# Replacements in a minibinder against a Hymenobacter Roadblock/LC7 protein

The target was a Roadblock/LC7 domain-containing protein from Hymenobacter.

Target sequence: MKPKNYRRKATRQSGLSKTNNLIAPPEDQAEQLVHQILAVLPSLRLVAVVDVADGRCQAGWSGLDDVTPQTAAQHSAALVRYQQLAVHQLEEEAVEEMSFLLSTQLHLVRMLPGGQQFLYLVGEKESISLGLVREQLRGQLQPLMLSN

Starting binder sequence: MSKAEKLIVLLFKLMIQAKPIVKLIKKSKSVKAELITSSGRYSVELSGEPLKEAIKIVEEELKQ

Modelled complex:
Amino acid sequence: MKPKNYRRKATRQSGLSKTNNLIAPPEDQAEQLVHQILAVLPSLRLVAVVDVADGRCQAGWSGLDDVTPQTAAQHSAALVRYQQLAVHQLEEEAVEEMSFLLSTQLHLVRMLPGGQQFLYLVGEKESISLGLVREQLRGQLQPLMLSN
Amino acid sequence: MSKAEKLIVLLFKLMIQAKPIVKLIKKSKSVKAELITSSGRYSVELSGEPLKEAIKIVEEELKQ
């Protein structure tokens, strides 16, 4: 992709892309969120913003050799959908977060405001803790909660 | 089975069915899973033989 002049204008793509088509704000916001999370938690090995309903990866990054953000998004969304169904059927509750502590890795799913997307994180346990992740996420997600 | 036990069992079952995670679970000496809902916090930790048995049970169910 060749960026051009931000101030305006004209490059390989005409100004029509700005005037005639709406930018997809959720994808732009998702990419910004991924960037912000990696800035405060640089040791993470995977970050993805995922649509619950179809497992589409709105934005993501993976430092794992054999895992793409898109593959991680599909598997984690299936997990979230099944857990949401179970929690709702039992008591009309909502899933807010799921975490898994394995021998060397930490995995975390955190629902975003609105309940249509979630954040999926993977990190190494010796570099990061649930407490640290939860603390940093509170600061990064607070503006999204207040923008309603 | 209590509500909390039902939720934890479902969480563990779903965790084992996720392909990227199951490989890591089989290599782990212990696994802790935690679920936070609007009403509470639920967790399970399995290690050693109970973990191996739980993995086997779920894998047998998936084979049908």

All structures were computed, and every statement about binding is a prediction from a modeled interface, not a measurement.

(1) I36->T was predicted to leave binding essentially unchanged. In the binder's first strand, both residues lay against target E97 and formed backbone hydrogen bonds with target E96 and E97, suggesting that this pairing did not require isoleucine. The starting design remained the current lead.

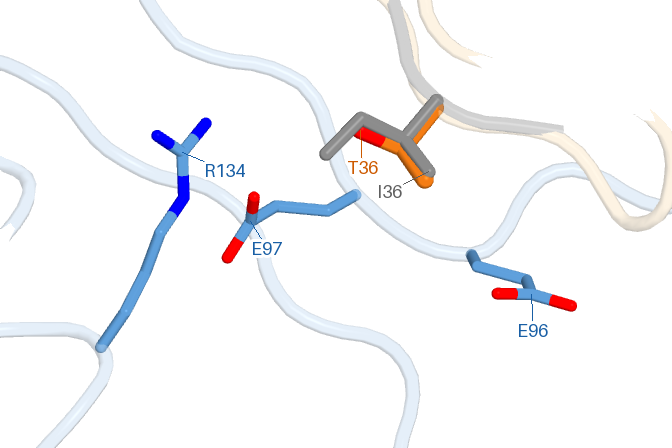
I36->T beside target E96, E97 and R134, with the old side chain gray, the new one orange and target residues blue. Each close-up shows one of several predicted models, with close polar atoms joined by dashes; only those that persist from model to model count as bonds in the text.

(2) L14->K/L24->Y/E34->A ranked about level with the current lead and was not kept. In the binder's first helix, K14 still touched target L79 and Y82 but lost Q83, while residue 24 in the second helix moved from target L102 to Q105. In the first strand, A34 retained the backbone pairing with target S99 but gave up the salt bridge to target R134. That bridge was either dispensable here or offset by the other replacements.

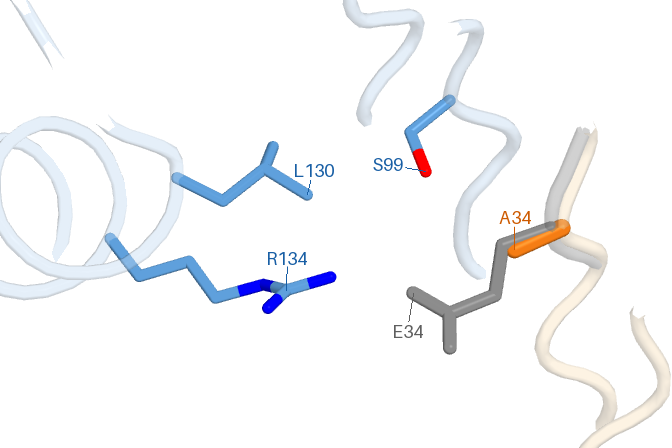
E34->A beside target S99, L130 and R134.

(3) L24->M/E34->R was expected to reduce affinity and was dropped. Binder residue 24 exchanged target L102 for H107, and R34 placed a positive charge near target R134, where the salt bridge had been. Repulsion was a plausible cause, although the replacements were not separated.

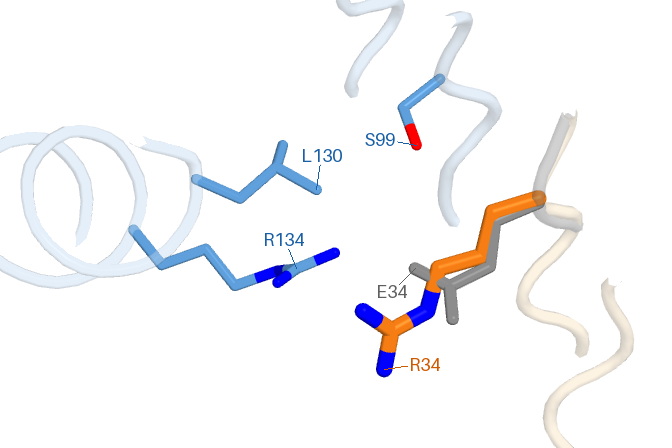
E34->R beside target S99, L130 and R134.

(4) L10->E was expected neither to help nor to hurt, and the current lead stood. Glutamate rested against target A86 as leucine had, so this first-helix position seemed not to need a hydrophobic side chain.

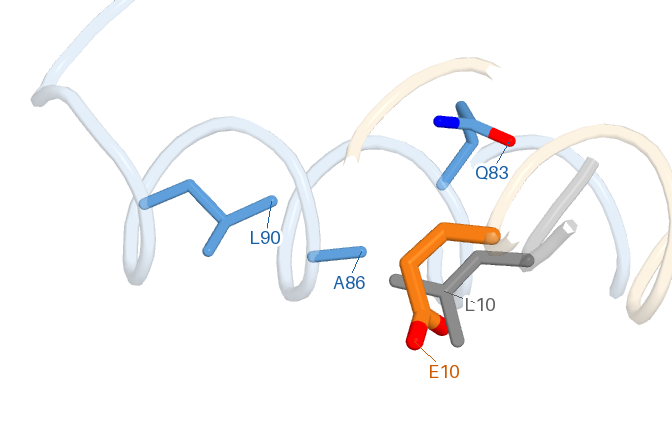
L10->E beside target Q83, A86 and L90.

(5) P20->F/V44->G was predicted to boost binding greatly and became the current lead. In the binder's second helix, proline had touched only target H75, whereas phenylalanine also reached target V67, A72, H107 and Y120. Binder residue 44, in the second strand, made no lasting target contact before or after. The ring's fit against this largely aromatic and nonpolar patch was the likelier explanation, though neither replacement was tested alone.

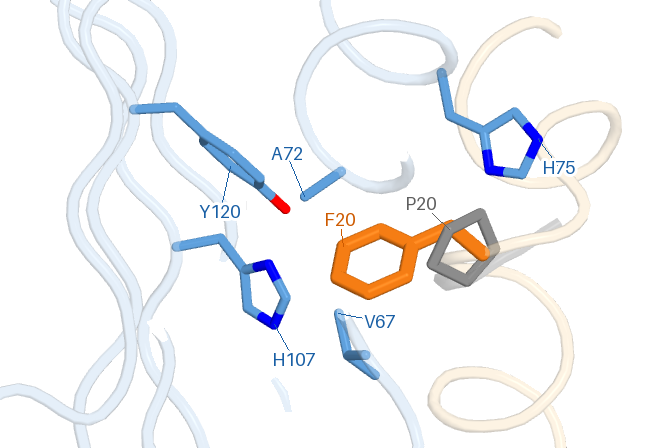
P20->F beside target V67, A72, H75, H107 and Y120.

(6) L10->A/L11->F/T37->V was predicted to stabilize the complex, and all three replacements were carried forward. Binder A10 only grazed target Q83, against which leucine had packed. Its neighbor F11 kept target M98 and traded packing against Q83 and F100 for L79 and S99. In the first strand, V37 lost a hydrogen bond to target E92 but retained V87 and added A94. A better nonpolar fit may have contributed, but no single replacement could be credited.

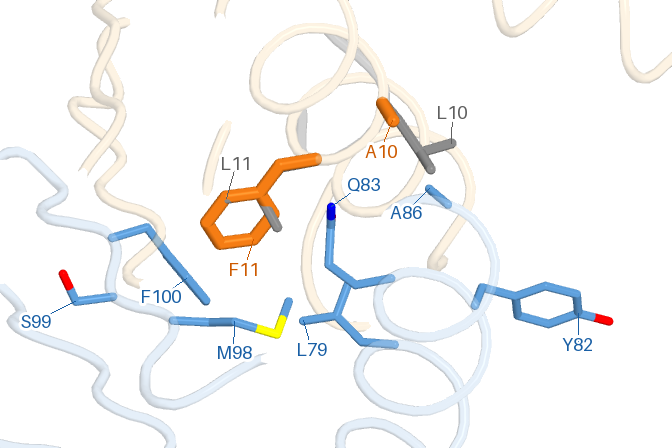
L11->F and L10->A beside target L79, Y82, Q83, A86, M98, S99 and F100.

(7) K3->L/L14->M/F20->Y ranked lower and was set aside. In the binder's first helix, L3 lost lysine's salt bridge to target E92 and lay against L90 and E91 instead, while M14 kept target Y82 but lost Q83. Binder Y20 touched target V67 and H75, just as phenylalanine did in the current lead. Either the lost contacts or the added hydroxyl could have been responsible.

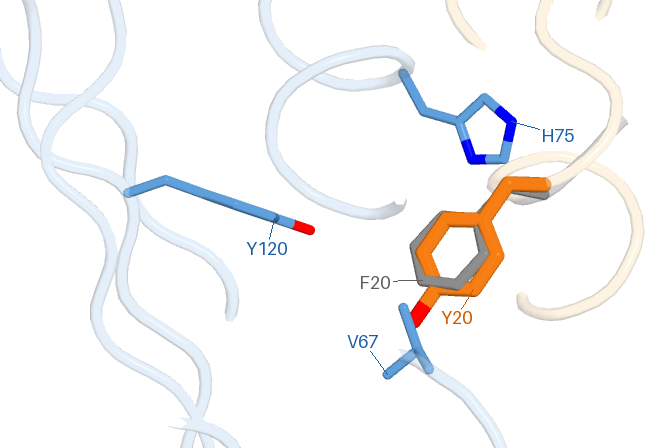
F20->Y beside target V67, H75 and Y120.

(8) K3->E/I36->E was expected to reduce affinity sharply and was discarded. Binder E3 lost the salt bridge to target E92, and E36 preserved the backbone pairing but brought its carboxylate close to target E96 and E97. Both replacements added negative charge near an acidic stretch of the target, making repulsion a likely explanation.

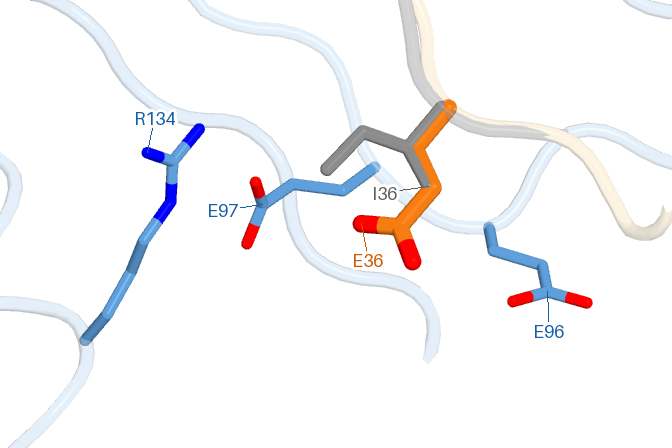
I36->E beside target E96, E97 and R134.

(9) E34->D was predicted to destabilize the complex strongly, so glutamate stayed. The shorter aspartate retained both the backbone pairing with target S99 and the salt bridge to target R134. Contacts elsewhere shifted only modestly and did not explain so large a penalty.

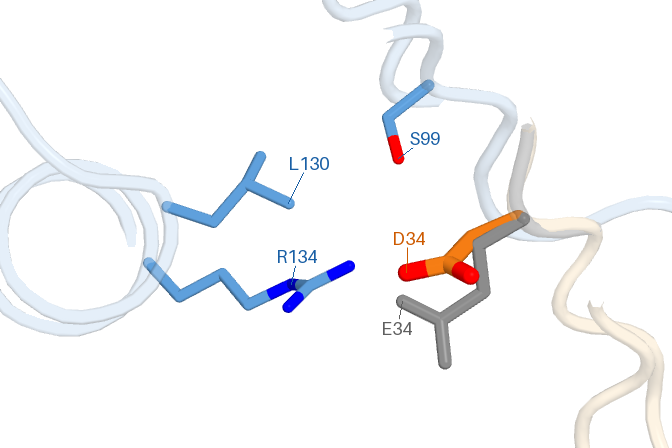
E34->D beside target S99, L130 and R134.

(10) E34->R, this time alone, ranked far lower than the current lead and was rejected. The backbone still paired with target S99, but the salt bridge to target R134 gave way to two neighboring positive charges. Because the alanine-bearing mutant 2 had lost the bridge at no net cost, repulsion probably mattered beyond the loss itself.

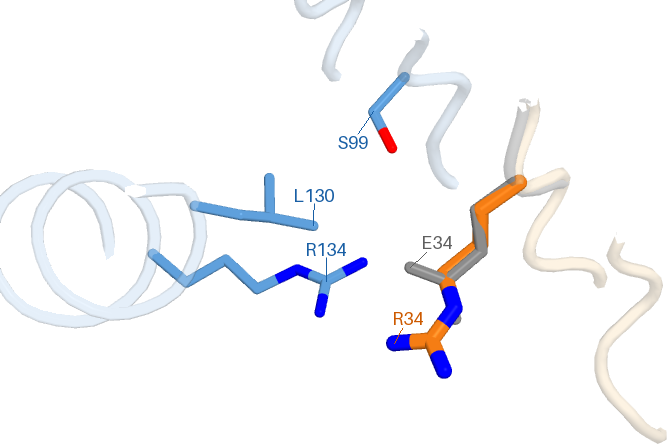
E34->R near target S99, L130 and R134.

(11) A18->D was expected to enhance affinity, and this mutant became the current lead. In the loop between the binder's helices, alanine had made no persistent target contact. Aspartate packed against target H75 and hydrogen-bonded to it, apparently giving the histidine a suitable polar partner.

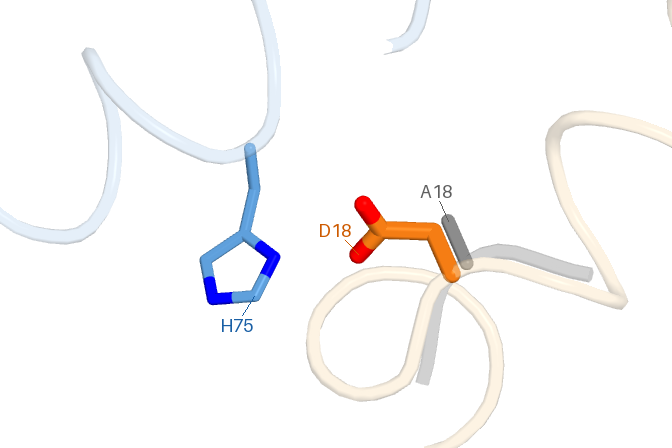
A18->D beside target H75.

(12) K32->W/I36->N made little difference to predicted binding and was not adopted. Both first-strand residues kept their backbone hydrogen bonds, W32 to target L101 and N36 to target E96 and E97. Tryptophan added packing against target L101 and L130, but the extra contact brought no net benefit in this combination.

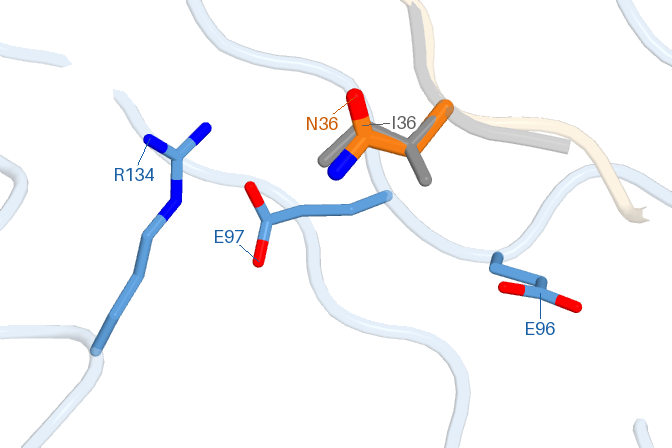
I36->N beside target E96, E97 and R134.

(13) D18->H was predicted to diminish binding, and aspartate was retained. Histidine still lay against target H75, but its hydrogen bond went to that residue's backbone. Together with mutant 11, this suggested that a carboxylate engaging the H75 side chain was worth more than contact alone.

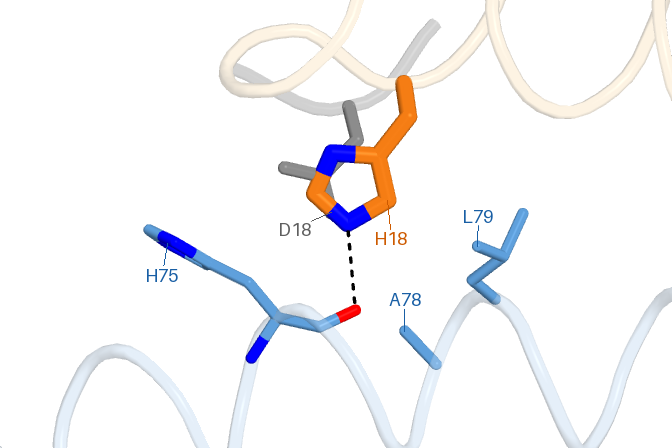
D18->H beside target H75, A78 and L79.

(14) I21->S/S28->P was expected to hurt binding considerably and was not kept. In the binder's second helix, I21 had covered target L79 and F100, whereas the small, polar serine held no steady contact. In the following loop, proline lost the hydrogen bonds from S28 to target S103 and the packing against L102. Binder L7 also shifted from target V87 and L90 to Q83, M98 and F100, hinting at a wider rearrangement that either replacement might have caused.

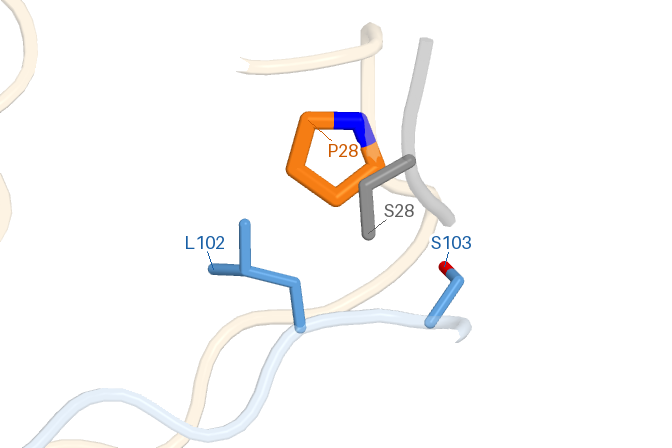
S28->P beside target L102 and S103.

(15) E34->R/Y42->K ranked far lower, leaving the current lead in place. Beforehand, binder E34 had formed its salt bridge to target R134, and Y42 in the second strand had only brushed target E91. The mutant could not be placed reliably on the target, so its contacts were unknown, although the outcome agreed with the earlier mutants carrying R34.

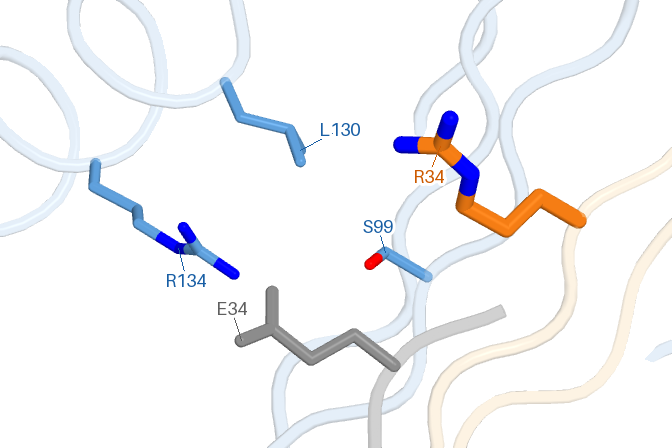
E34->R, laid onto the earlier design's pose, beside target S99, L130 and R134.

(16) I36->M left predicted affinity about the same and was not carried forward. Like threonine and asparagine, methionine preserved the backbone pairing with target E96 and E97 and the packing against E97. This position appeared to contribute mainly through its backbone.

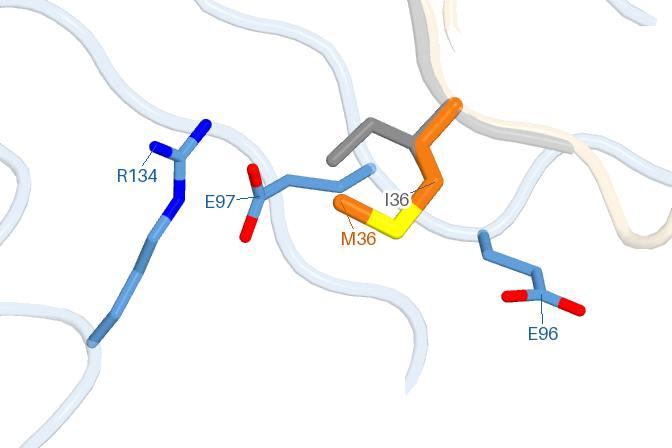
I36->M beside target E96, E97 and R134.

The best design overall was mutant 11, which carried L10->A/L11->F/A18->D/P20->F/T37->V/V44->G and ranked far higher than the starting design.

Final binder sequence: MSKAEKLIVAFFKLMIQDKFIVKLIKKSKSVKAELIVSSGRYSGELSGEPLKEAIKIVEEELKQ

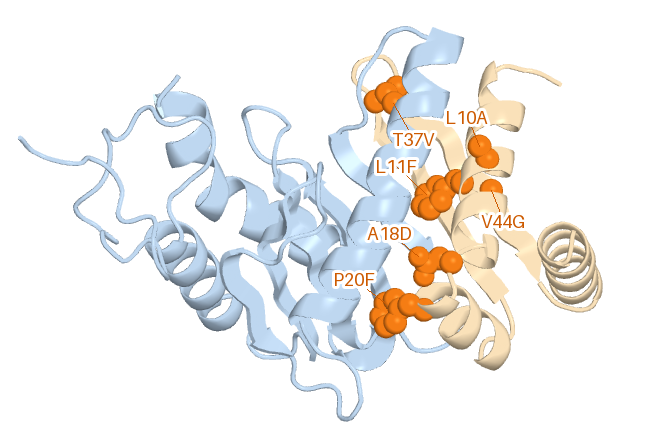
The final complex, with the target pale blue, the binder pale orange and side chains that differ from the start shown as orange spheres.

The predictions favored a binder that paired its first strand, through the backbones of residues 32, 34 and 36, with target L101, S99, E97 and E96. Hydrophobic binder residues L7, F11, L14, M15, I21, L35 and V37 covered the adjoining target surface, including L79, Y82, V87, L90, M98 and F100, while binder S28 hydrogen-bonded to target S103. Around target H75, the preferred binder residues were aspartate at 18, the only gain isolated to one replacement, and phenylalanine at 20, which arrived with G44 in the largest gain. Binder A10, F11 and V37 were favored as a group.

At binder position 34, the predictions supported keeping glutamate opposite target R134. Alanine was tolerated in one combination, but arginine and even aspartate were disfavored. Binder position 36 accepted varied uncharged side chains. On the evidence of combined replacements only, the predictions also argued against acidic residues at binder positions 3 and 36, against K3->L/L14->M/F20->Y, and against giving up both the hydrophobic side chain at 21 and the serine at 28.